# A nanobody against a tick salivary lipocalin

## The target and its site

Our target was a putative group I salivary lipocalin from the tick Rhipicephalus, and the sequence shown may be only one domain of it. Lipocalins are typically barrel-shaped proteins that carry small molecules.

Target sequence: MNRFAVVCILVLARADYSPAITFEEIFSALKTHEKIWVHRRSFLGESLKCNYNEKLLFTESHYVFNECYKSGNEIAKVAAHGKIYKVKRSGGFKSAMNVSTIQGSFRTYILQFWDPRELCGVLTFRNSSGRKECELHSRARVGRHFKNCMGQYTSHCKNEKYVEYVIDNVNCK

The structures and binding effects I describe were all computed; none was measured in a laboratory.

The site was mostly strand surface. Greasy residues L56, L57, V64, F65, A79, A80 and I102 lay among polar or charged ones, notably H62, K77, H81 and K83. The binder was a nanobody, numbered sequentially along its chain.

Starting nanobody: QVQLVETGGGLVQPGGSLRLSCTASGFTNKIPALTWYRQAPGKQRELVAVIDFDDNRINYTDSVRGRFTISRDNTKNMVYLQMNSLKPEDTAVYYCNVLIDFSWGQGTQVTVSS

Backbone model:
């Protein structure tokens, strides 16, 4: 095996421009059996803990999952599905998802940023008054400083009305 | 317009079995998956099982895993839910749904009681 060929490939990969937000990034983010934690939100929801999404099925255009949260001593699960598509933005396309729940709620999320090293992403949506809100989602519950994702989160939203606490011994099974 | 017809419900004793059928028709586009839901009296409708139509991947909610089996007729858009080792907690109206929207059929009643 020629070591110079390996070095050339690595150099070309480093010279390449960072990939834009695409459908492939949302596909990579959602193709996992791990829980996807809602680590931060810019809005005050109900006083909830253990907010995570639990995948049942992921396809090219659809995502079937439960929105989960702790309610008393139990985990409540709300059935949801997302329709995945692309939206045109300056500089290319971003992944979006229309999320409907069995309770009748509806949100259009835009994936603003995905960090494959930190395994986290920043999503935005418009609330009923038209205001932009943010969520930081992560594959790991364990509290880490998501440096890049936090930077992107704060560039879109200033508020942190909900933060999942790492050191809390709350059982989210 | 999508039409969903659920059949196969009934009254059964604890430990018994039932097989539900779902026929879905009226599509203009390919269906990516079919999902079973259930709704017990006074409770929200919940996910039970899902089957992907492209690669037949299957998943279940934890409360039915190992007892229920979802399967597909390979010649039709017909999906079954085989329910074994039934418990009173499985008493509900069962609905199928295609992964397009939350349009519902009338469902089929499953009652597990002695």
């Amino acid at each position: 095996m020629n070591r110079f060929a390996v070095v050339c490939i690595l150099v070309l990969a480093r010279a390449d421009y960072s990939p834009a937000i695409t459908f492939e990034e949302i596909f990579s983010a959602l193709k996992t059996h791990e829980k996807i934690w809602v680590h931060r939100r810019s809005f005050l929801g109900e006083s909830l803990k253990c907010n995570y999404n639990e995948k049942l099925l992921f396809t090219e255009s659809h995502y079937v999952f439960n929105e989960c949260y702790k309610s008393g001593n139990e985990i409540a699960k709300v059935a949801a599905h997302g329709k995945i598509y692309k939206v045109k933005r300056s500089g290319g396309f971003k992944s979006a998802m229309n999320v409907s729940t069995i309770q009748g709620s509806f949100r259009t999320y835009i994936l603003q940023f995905w960090d494959p090293r930190e395994l986290c992403g920043v999503l935005t949506f418009r609330n009923s008054s038209g205001r932009k809100e943010c969520e930081l989602h992560s594959r790991a519950r364990v509290g880490r400083h998501f440096k890049n994702c936090m930077g992107q989160y704060t560039s879109h939203c200033k508020n942190e009305k909900y933060v999942e606490y790492v050191i809390d011994n709350v059982n989210c099974k | 317009q999508v039409q969903l017809v659920e059949t196969g419900g009934g009254l059964v004793q604890p430990g018994g079995s039932l097989r539900l059928s779902c026929t879905a028709s009226g599509f203009t586009n390919k269906i990516p998956a079919l999902t079973w839901y259930r709704q017990a009296p006074g409770k929200q409708r919940e996910l039970v099982a899902v089957i992907d139509f492209d690669d037949n991947r299957i998943n279940y909610t934890d409360s039915v895993r190992g007892r229920f089996t979802i399967s597909r007729d390979n010649t039709k858009n017909m999906v079954y839910l085989q329910m074994n080792s039934l418990k009173p907690e499985d008493t509900a109206v069962y609905y199928c749904n295609v992964l397009i929207d939350f349009s519902w059929g009338q469902g089929t009643q499953v009652t597990v009681s002695s």

In the starting model, the binder's V50 and N59, in CDR2, met the target's L56, while V50 and D52 met L57. In CDR3, L99 lay against V64 and H81, and F102 against A80, H81, S100 and T101. P32 in CDR1 touched H62. From the framework, L47 covered L56, V64, F65 and A79, while Y37, R45 and W104 reached I102. This was our first baseline.

## L99Y in the starting design

The first mutant changed one CDR3 residue, L99Y. With that replacement, the complex was predicted to form far less readily than the baseline. L99 had rested on the target's V64 and H81; the model could not place Y99 with confidence. Tyrosine is larger and carries a polar hydroxyl, which may have suited this partly greasy spot poorly. The baseline stayed as it was.

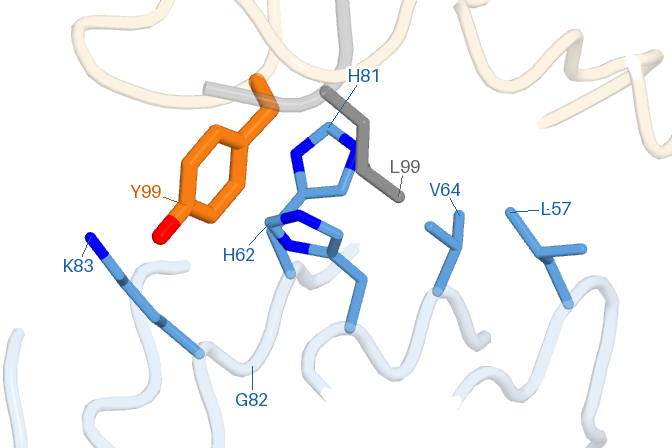
Close-up of L99Y, with the old side chain in gray, the new one in orange and target residues, including H62, V64, H81 and K83, in blue. The close-ups each come from a single predicted structure, whose polar contacts are dashed; some don't hold up in repeat predictions, and the text doesn't count them.

## L99F in the starting design

Next came L99F, an aromatic ring without the hydroxyl. Predicted outcome: a loss of affinity, though a plainer one than for tyrosine. Again L99's contacts with V64 and H81 gave way to an uncertain placement. Size may have been a problem here, since phenylalanine adds bulk without polarity. The baseline kept L99.

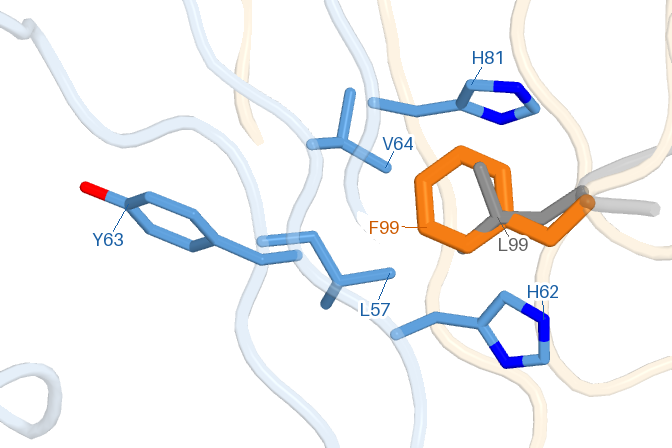
Close-up of L99F, the variant laid onto the earlier design's pose, with target residues H62, Y63, V64 and H81.

## R57N, N59R and D101Y

This mutant combined two CDR2 replacements, R57N and N59R, with D101Y in CDR3. Placed in the baseline, the set was predicted to shift binding strongly in the unfavorable direction. Before the change, N59 packed against the target's L56 and its side chain hydrogen-bonded to that residue's backbone; R57 only brushed F58, and D101 only brushed H81. None of the three new residues had a reliable position. Losing N59's contacts may have hurt, but the set could not tell us which replacement mattered. All three were dropped.

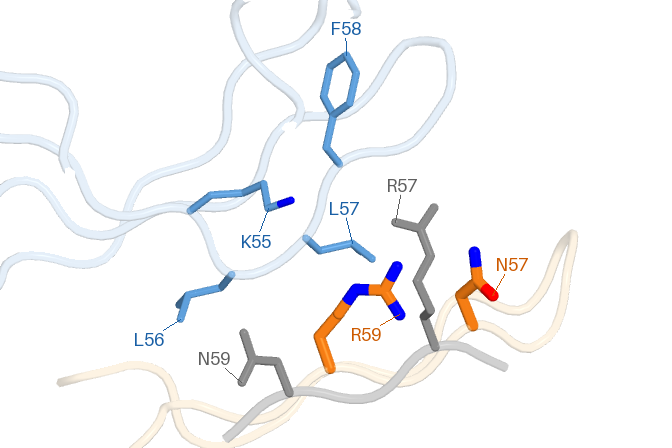
Close-up of N59R and R57N, with target residues K55, L56, L57 and F58.

## D52S

Here a single CDR2 residue changed, D52S. With it, the complex was predicted to form much more readily than the baseline. Both D52 and S52 packed against the target's L57, so the direct contact hardly changed. Serine is smaller and uncharged, and removing a negative charge beside a greasy leucine may have helped. Elsewhere, the side chain of Q44 gained a hydrogen bond to the backbone of K77. S52 was carried forward into a new baseline.

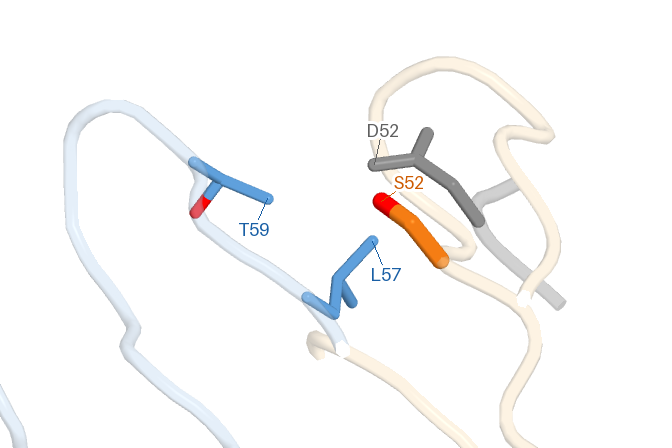
Close-up of D52S, with target residues L57 and T59.

## L99Y beside S52

We then saw L99Y again, now with S52 in place. Predicted outcome: a large loss of affinity. This time the model did place the tyrosine. In the new baseline L99 touched H62, V64 and H81; Y99 kept all three and added a side-chain hydrogen bond to the backbone of Y63. Q44 lost its bond to K77's backbone, but the contacts did not fully account for so large a drop. The hydroxyl may have cost more to bury than its new bond returned. L99 stayed.

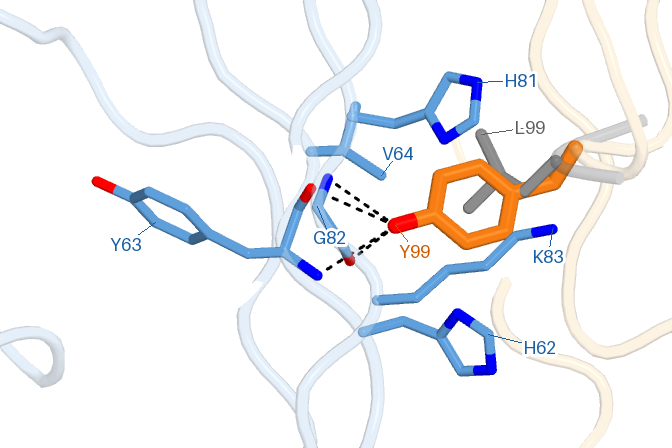
Close-up of L99Y in the S52 design, with target residues H62, Y63, V64, H81 and K83.

## V50T, L99P and F102E

This mutant carried V50T in CDR2, with L99P and F102E in CDR3. Placed in the baseline, the trio was predicted to move binding far in the wrong direction. V50 had covered L56 and L57, L99 had covered H62, V64 and H81, and F102 had met H81, S100, T101 and I102. No replacement could be placed confidently. Exchanging greasy side chains for polar or charged ones, as at 50 and 102, probably suited this surface badly, but their separate effects remained unknown. The baseline was unchanged.

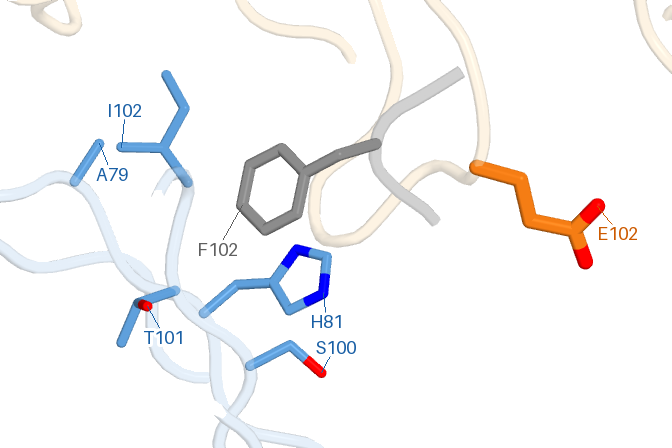
Close-up of F102E, the variant laid onto the earlier design's pose, with target residues A79, H81, S100, T101 and I102.

## D54G, N59L and L99Y

D54G and N59L, both in CDR2, came together with L99Y. With these replacements, the complex was predicted to form far less readily. D54 had barely grazed the target's T59, whereas N59 had packed on L56 and bonded to its backbone. The model gave no dependable position for any of the three new residues. L99Y had already done badly alone in this same baseline, so it may explain much of the loss; G54 and L59 could not be judged. None was kept.

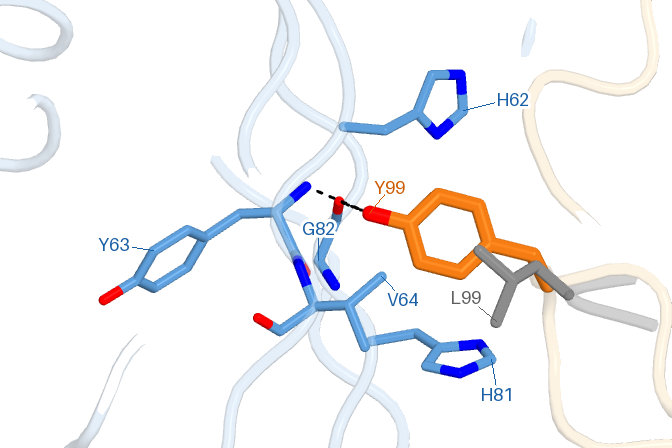
Close-up of L99Y from the three-residue mutant, with target residues H62, Y63, V64 and H81.

## P32I, A33E and R57V

The next mutant had P32I and A33E in CDR1 and R57V in CDR2. Predicted outcome: a large loss of affinity. P32 had packed on H62, and A33 had lightly touched L57. R57 now packed on L57, with its side chain hydrogen-bonded to the backbone of F58. Confident positions were lacking for all three replacements. Valine cannot make R57's side-chain hydrogen bond, a likely cost, though its share was not isolated. The baseline stood.

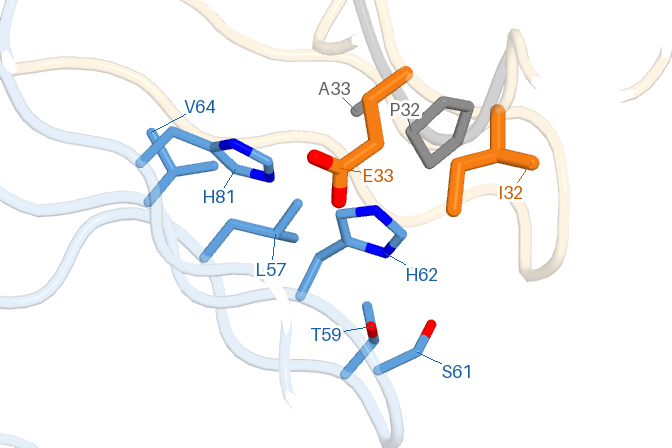
Close-up of A33E and P32I, with target residues L57, H62, V64 and H81.

## I100W

In CDR3, I100W replaced a medium-sized greasy residue with a much larger aromatic one. Placed in the baseline, it was predicted to shift binding strongly against the complex. I100's backbone had hydrogen-bonded to the target's K83; W100 held no lasting contact, and Q44 lost its bond to K77's backbone. Tryptophan was probably too bulky for this position. I100 remained.

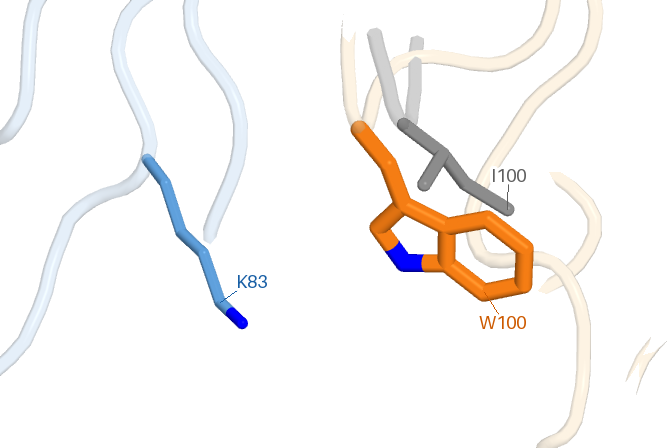
Close-up of I100W, with target residue K83.

## F102L

Still in CDR3, F102L replaced an aromatic side chain with a smaller greasy one. With it, the complex was predicted to form more readily than the baseline. That looked odd locally: F102 had touched H81, S100, T101 and I102, while L102 had no lasting contact. Around it, Q44 reached I102, L47 reached F65 and I100 reached A79, although Y37 lost I102 and L99 lost V64. The smaller side chain may have let its neighbors settle better. L102 joined S52 in the baseline.

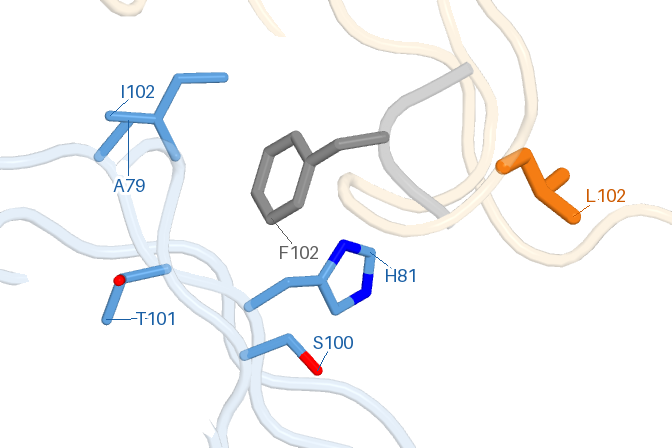
Close-up of F102L, with target residues A79, H81, S100, T101 and I102.

## F53L, R57I and D101S

This mutant paired F53L and R57I in CDR2 with D101S in CDR3. Predicted outcome: a large loss of affinity. Neither F53 nor L53 held the target steadily, and D101's faint touch on S100 disappeared. I57 still packed on L57 but lost R57's hydrogen bond to F58's backbone, a plausible part of the cost. Y37 regained I102 and L99 regained H62, while L47 lost F65 and I100 lost I102. The three effects could not be separated, and the baseline was kept.

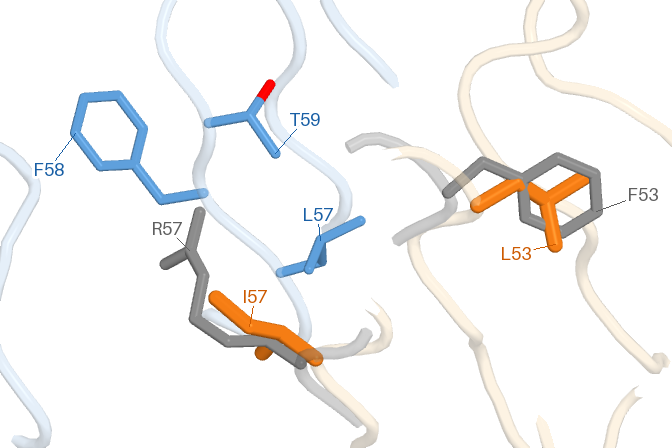
Close-up of R57I and F53L, with target residues L57, F58 and T59.

## P32T, I100S and D101L

P32T in CDR1 was combined with I100S and D101L in CDR3. Placed in the baseline, this set was predicted to shift binding very unfavorably. P32 had met H62, and D101 had grazed S100. I100 had the most to lose, packing on A79, A80, H81, T101 and I102. No new residue had a trustworthy position. Small, polar serine probably could not replace isoleucine's greasy contact, though the other two changes may also have contributed. All were set aside.

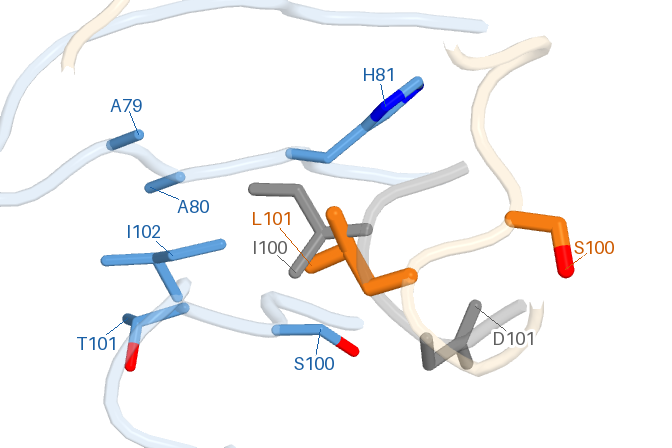
Close-up of I100S and D101L, the variant laid onto the earlier design's pose, with target residues A79, A80, H81, T101 and I102.

## R57M

R57M tested position 57 alone, with a long, uncharged side chain. With it, the complex was predicted to form far less readily. R57 had packed on L57 and hydrogen-bonded to F58's backbone; M57 only skimmed L57, with no such bond. Length without arginine's polar group was apparently not enough. R57 stayed in the baseline.

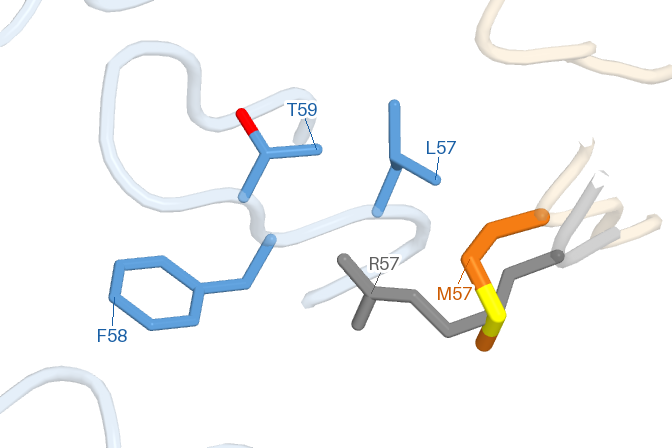
Close-up of R57M, with target residues L57, F58 and T59.

## V50R, L99Q and I100V

V50R in CDR2 joined L99Q and I100V in CDR3. Predicted outcome: a large loss of affinity. V50 had packed on L56 and L57, L99 on H81, and I100 across A79, A80, H81, T101 and I102. The model could place none of the replacements confidently. Charge at 50 and polarity at 99 probably fitted the greasy surroundings poorly, but the combination hid each one's effect. The baseline did not move.

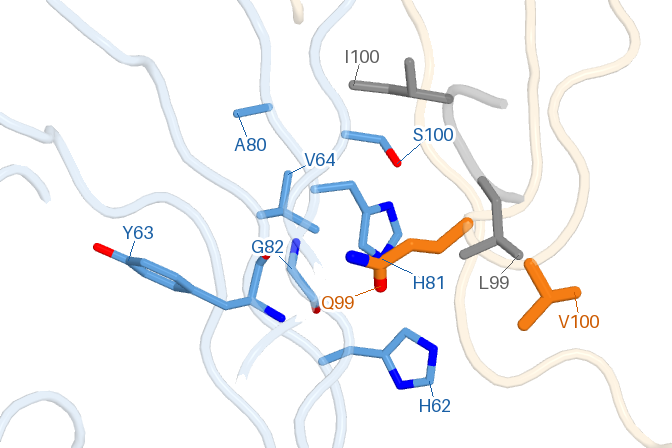
Close-up of I100V and L99Q, the variant laid onto the earlier design's pose, with target residues H62, V64, A80, H81 and S100.

## A33M, N59M and L99F

This mutant brought A33M in CDR1, N59M in CDR2 and L99F in CDR3. Placed in the baseline, the trio was predicted to shift binding favorably. A33 had barely met L57, but M33 packed on H62, V64 and H81. M59 gave up N59's bond to L56's backbone, yet covered T32, L56 and L57. F99 touched H62, H81 and K83, where L99 had touched only H81. D101 also gained a salt bridge with K83, while S52 lost L57. Broader greasy contact may explain the gain, but credit belonged to the set. M33, M59 and F99 all entered the baseline.

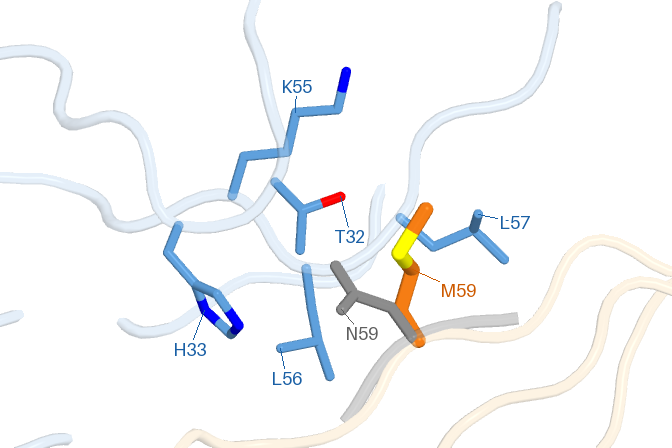
Close-up of N59M, with target residues T32, H33, L56 and L57.

## M59Y

M59Y then revisited one of those positions. With it, the complex was predicted to form less readily than the baseline. M59 had packed on T32, L56 and L57; Y59 kept only L56. Y37 gained I102, but L47 lost V64 and A79, and V50 lost L56. The more rigid, polar tyrosine may have covered this patch less well than methionine. M59 was retained.

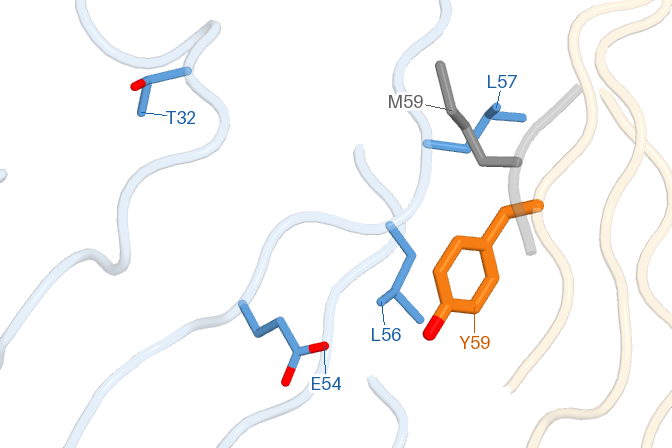
Close-up of M59Y, with target residues T32, L56 and L57.

## F99L

F99L returned position 99 to its original residue, with M33 and M59 still present. Predicted outcome: a large loss of affinity. F99 had packed on H62, H81 and K83, while L99 met only H81. S52 regained L57, but V50 lost L56, M59 lost T32, and Y60's backbone lost its hydrogen bond to H33. The smaller side chain probably left part of the surface uncovered. F99 stayed, and the baseline was final.

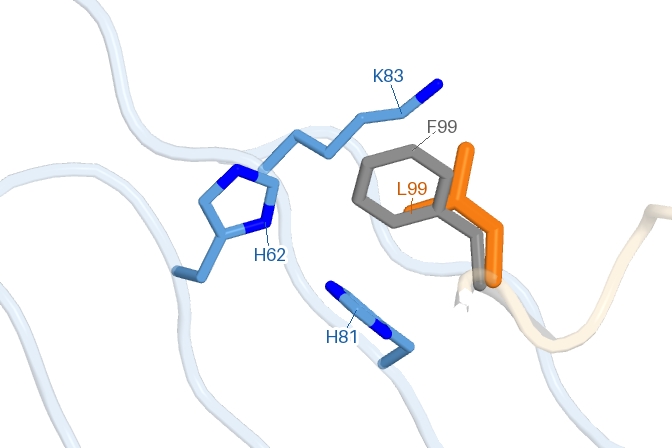
Close-up of F99L, with target residues H62, H81 and K83.

## The final design

The best design combined A33M, D52S, N59M, L99F and F102L, and was predicted to bind far better than the start.

Final nanobody: QVQLVETGGGLVQPGGSLRLSCTASGFTNKIPMLTWYRQAPGKQRELVAVISFDDNRIMYTDSVRGRFTISRDNTKNMVYLQMNSLKPEDTAVYYCNVFIDLSWGQGTQVTVSS

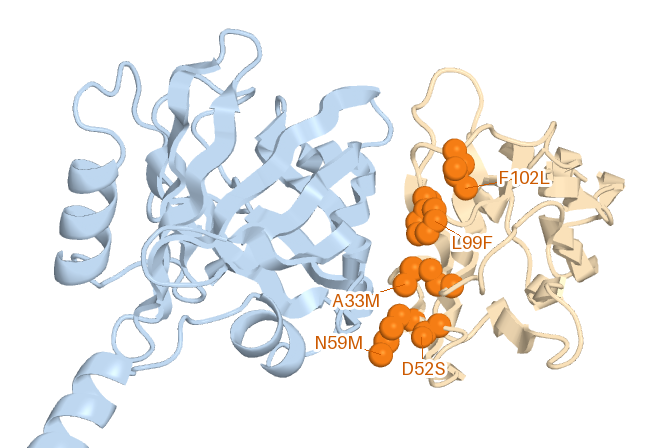
The whole final complex, with the target in pale blue, the binder in pale orange and the side chains that differ from the start as orange spheres.

## What this target wanted from a binder

The predictions favored a broad greasy surface with a few well-placed polar contacts. At 99, phenylalanine was favored beside M33 and M59, but not in the starting design; tyrosine lost in both backgrounds where it was tried alone. A residue should therefore be judged with its neighbors. Methionine at 59 was favored over tyrosine, while the benefit of M33 was never isolated.

Position 57 favored arginine, which combined packing on L57 with a hydrogen bond to F58's backbone. Position 52 favored small, uncharged serine over aspartate, and 102 favored leucine over phenylalanine. Isoleucine suited 100, where tryptophan was a clear thing to avoid; serine and valine failed there only in company.

With less certainty, the predictions supported keeping V50 against L56 and L57, P32 against H62, and D101 near K83, since changes there lost only as parts of sets. Framework residues Q44, R45, L47 and W104 also supported the interface, but were never varied. Above all, the predictions advised against placing polar or charged side chains over the greasy patch unless they had a clear partner.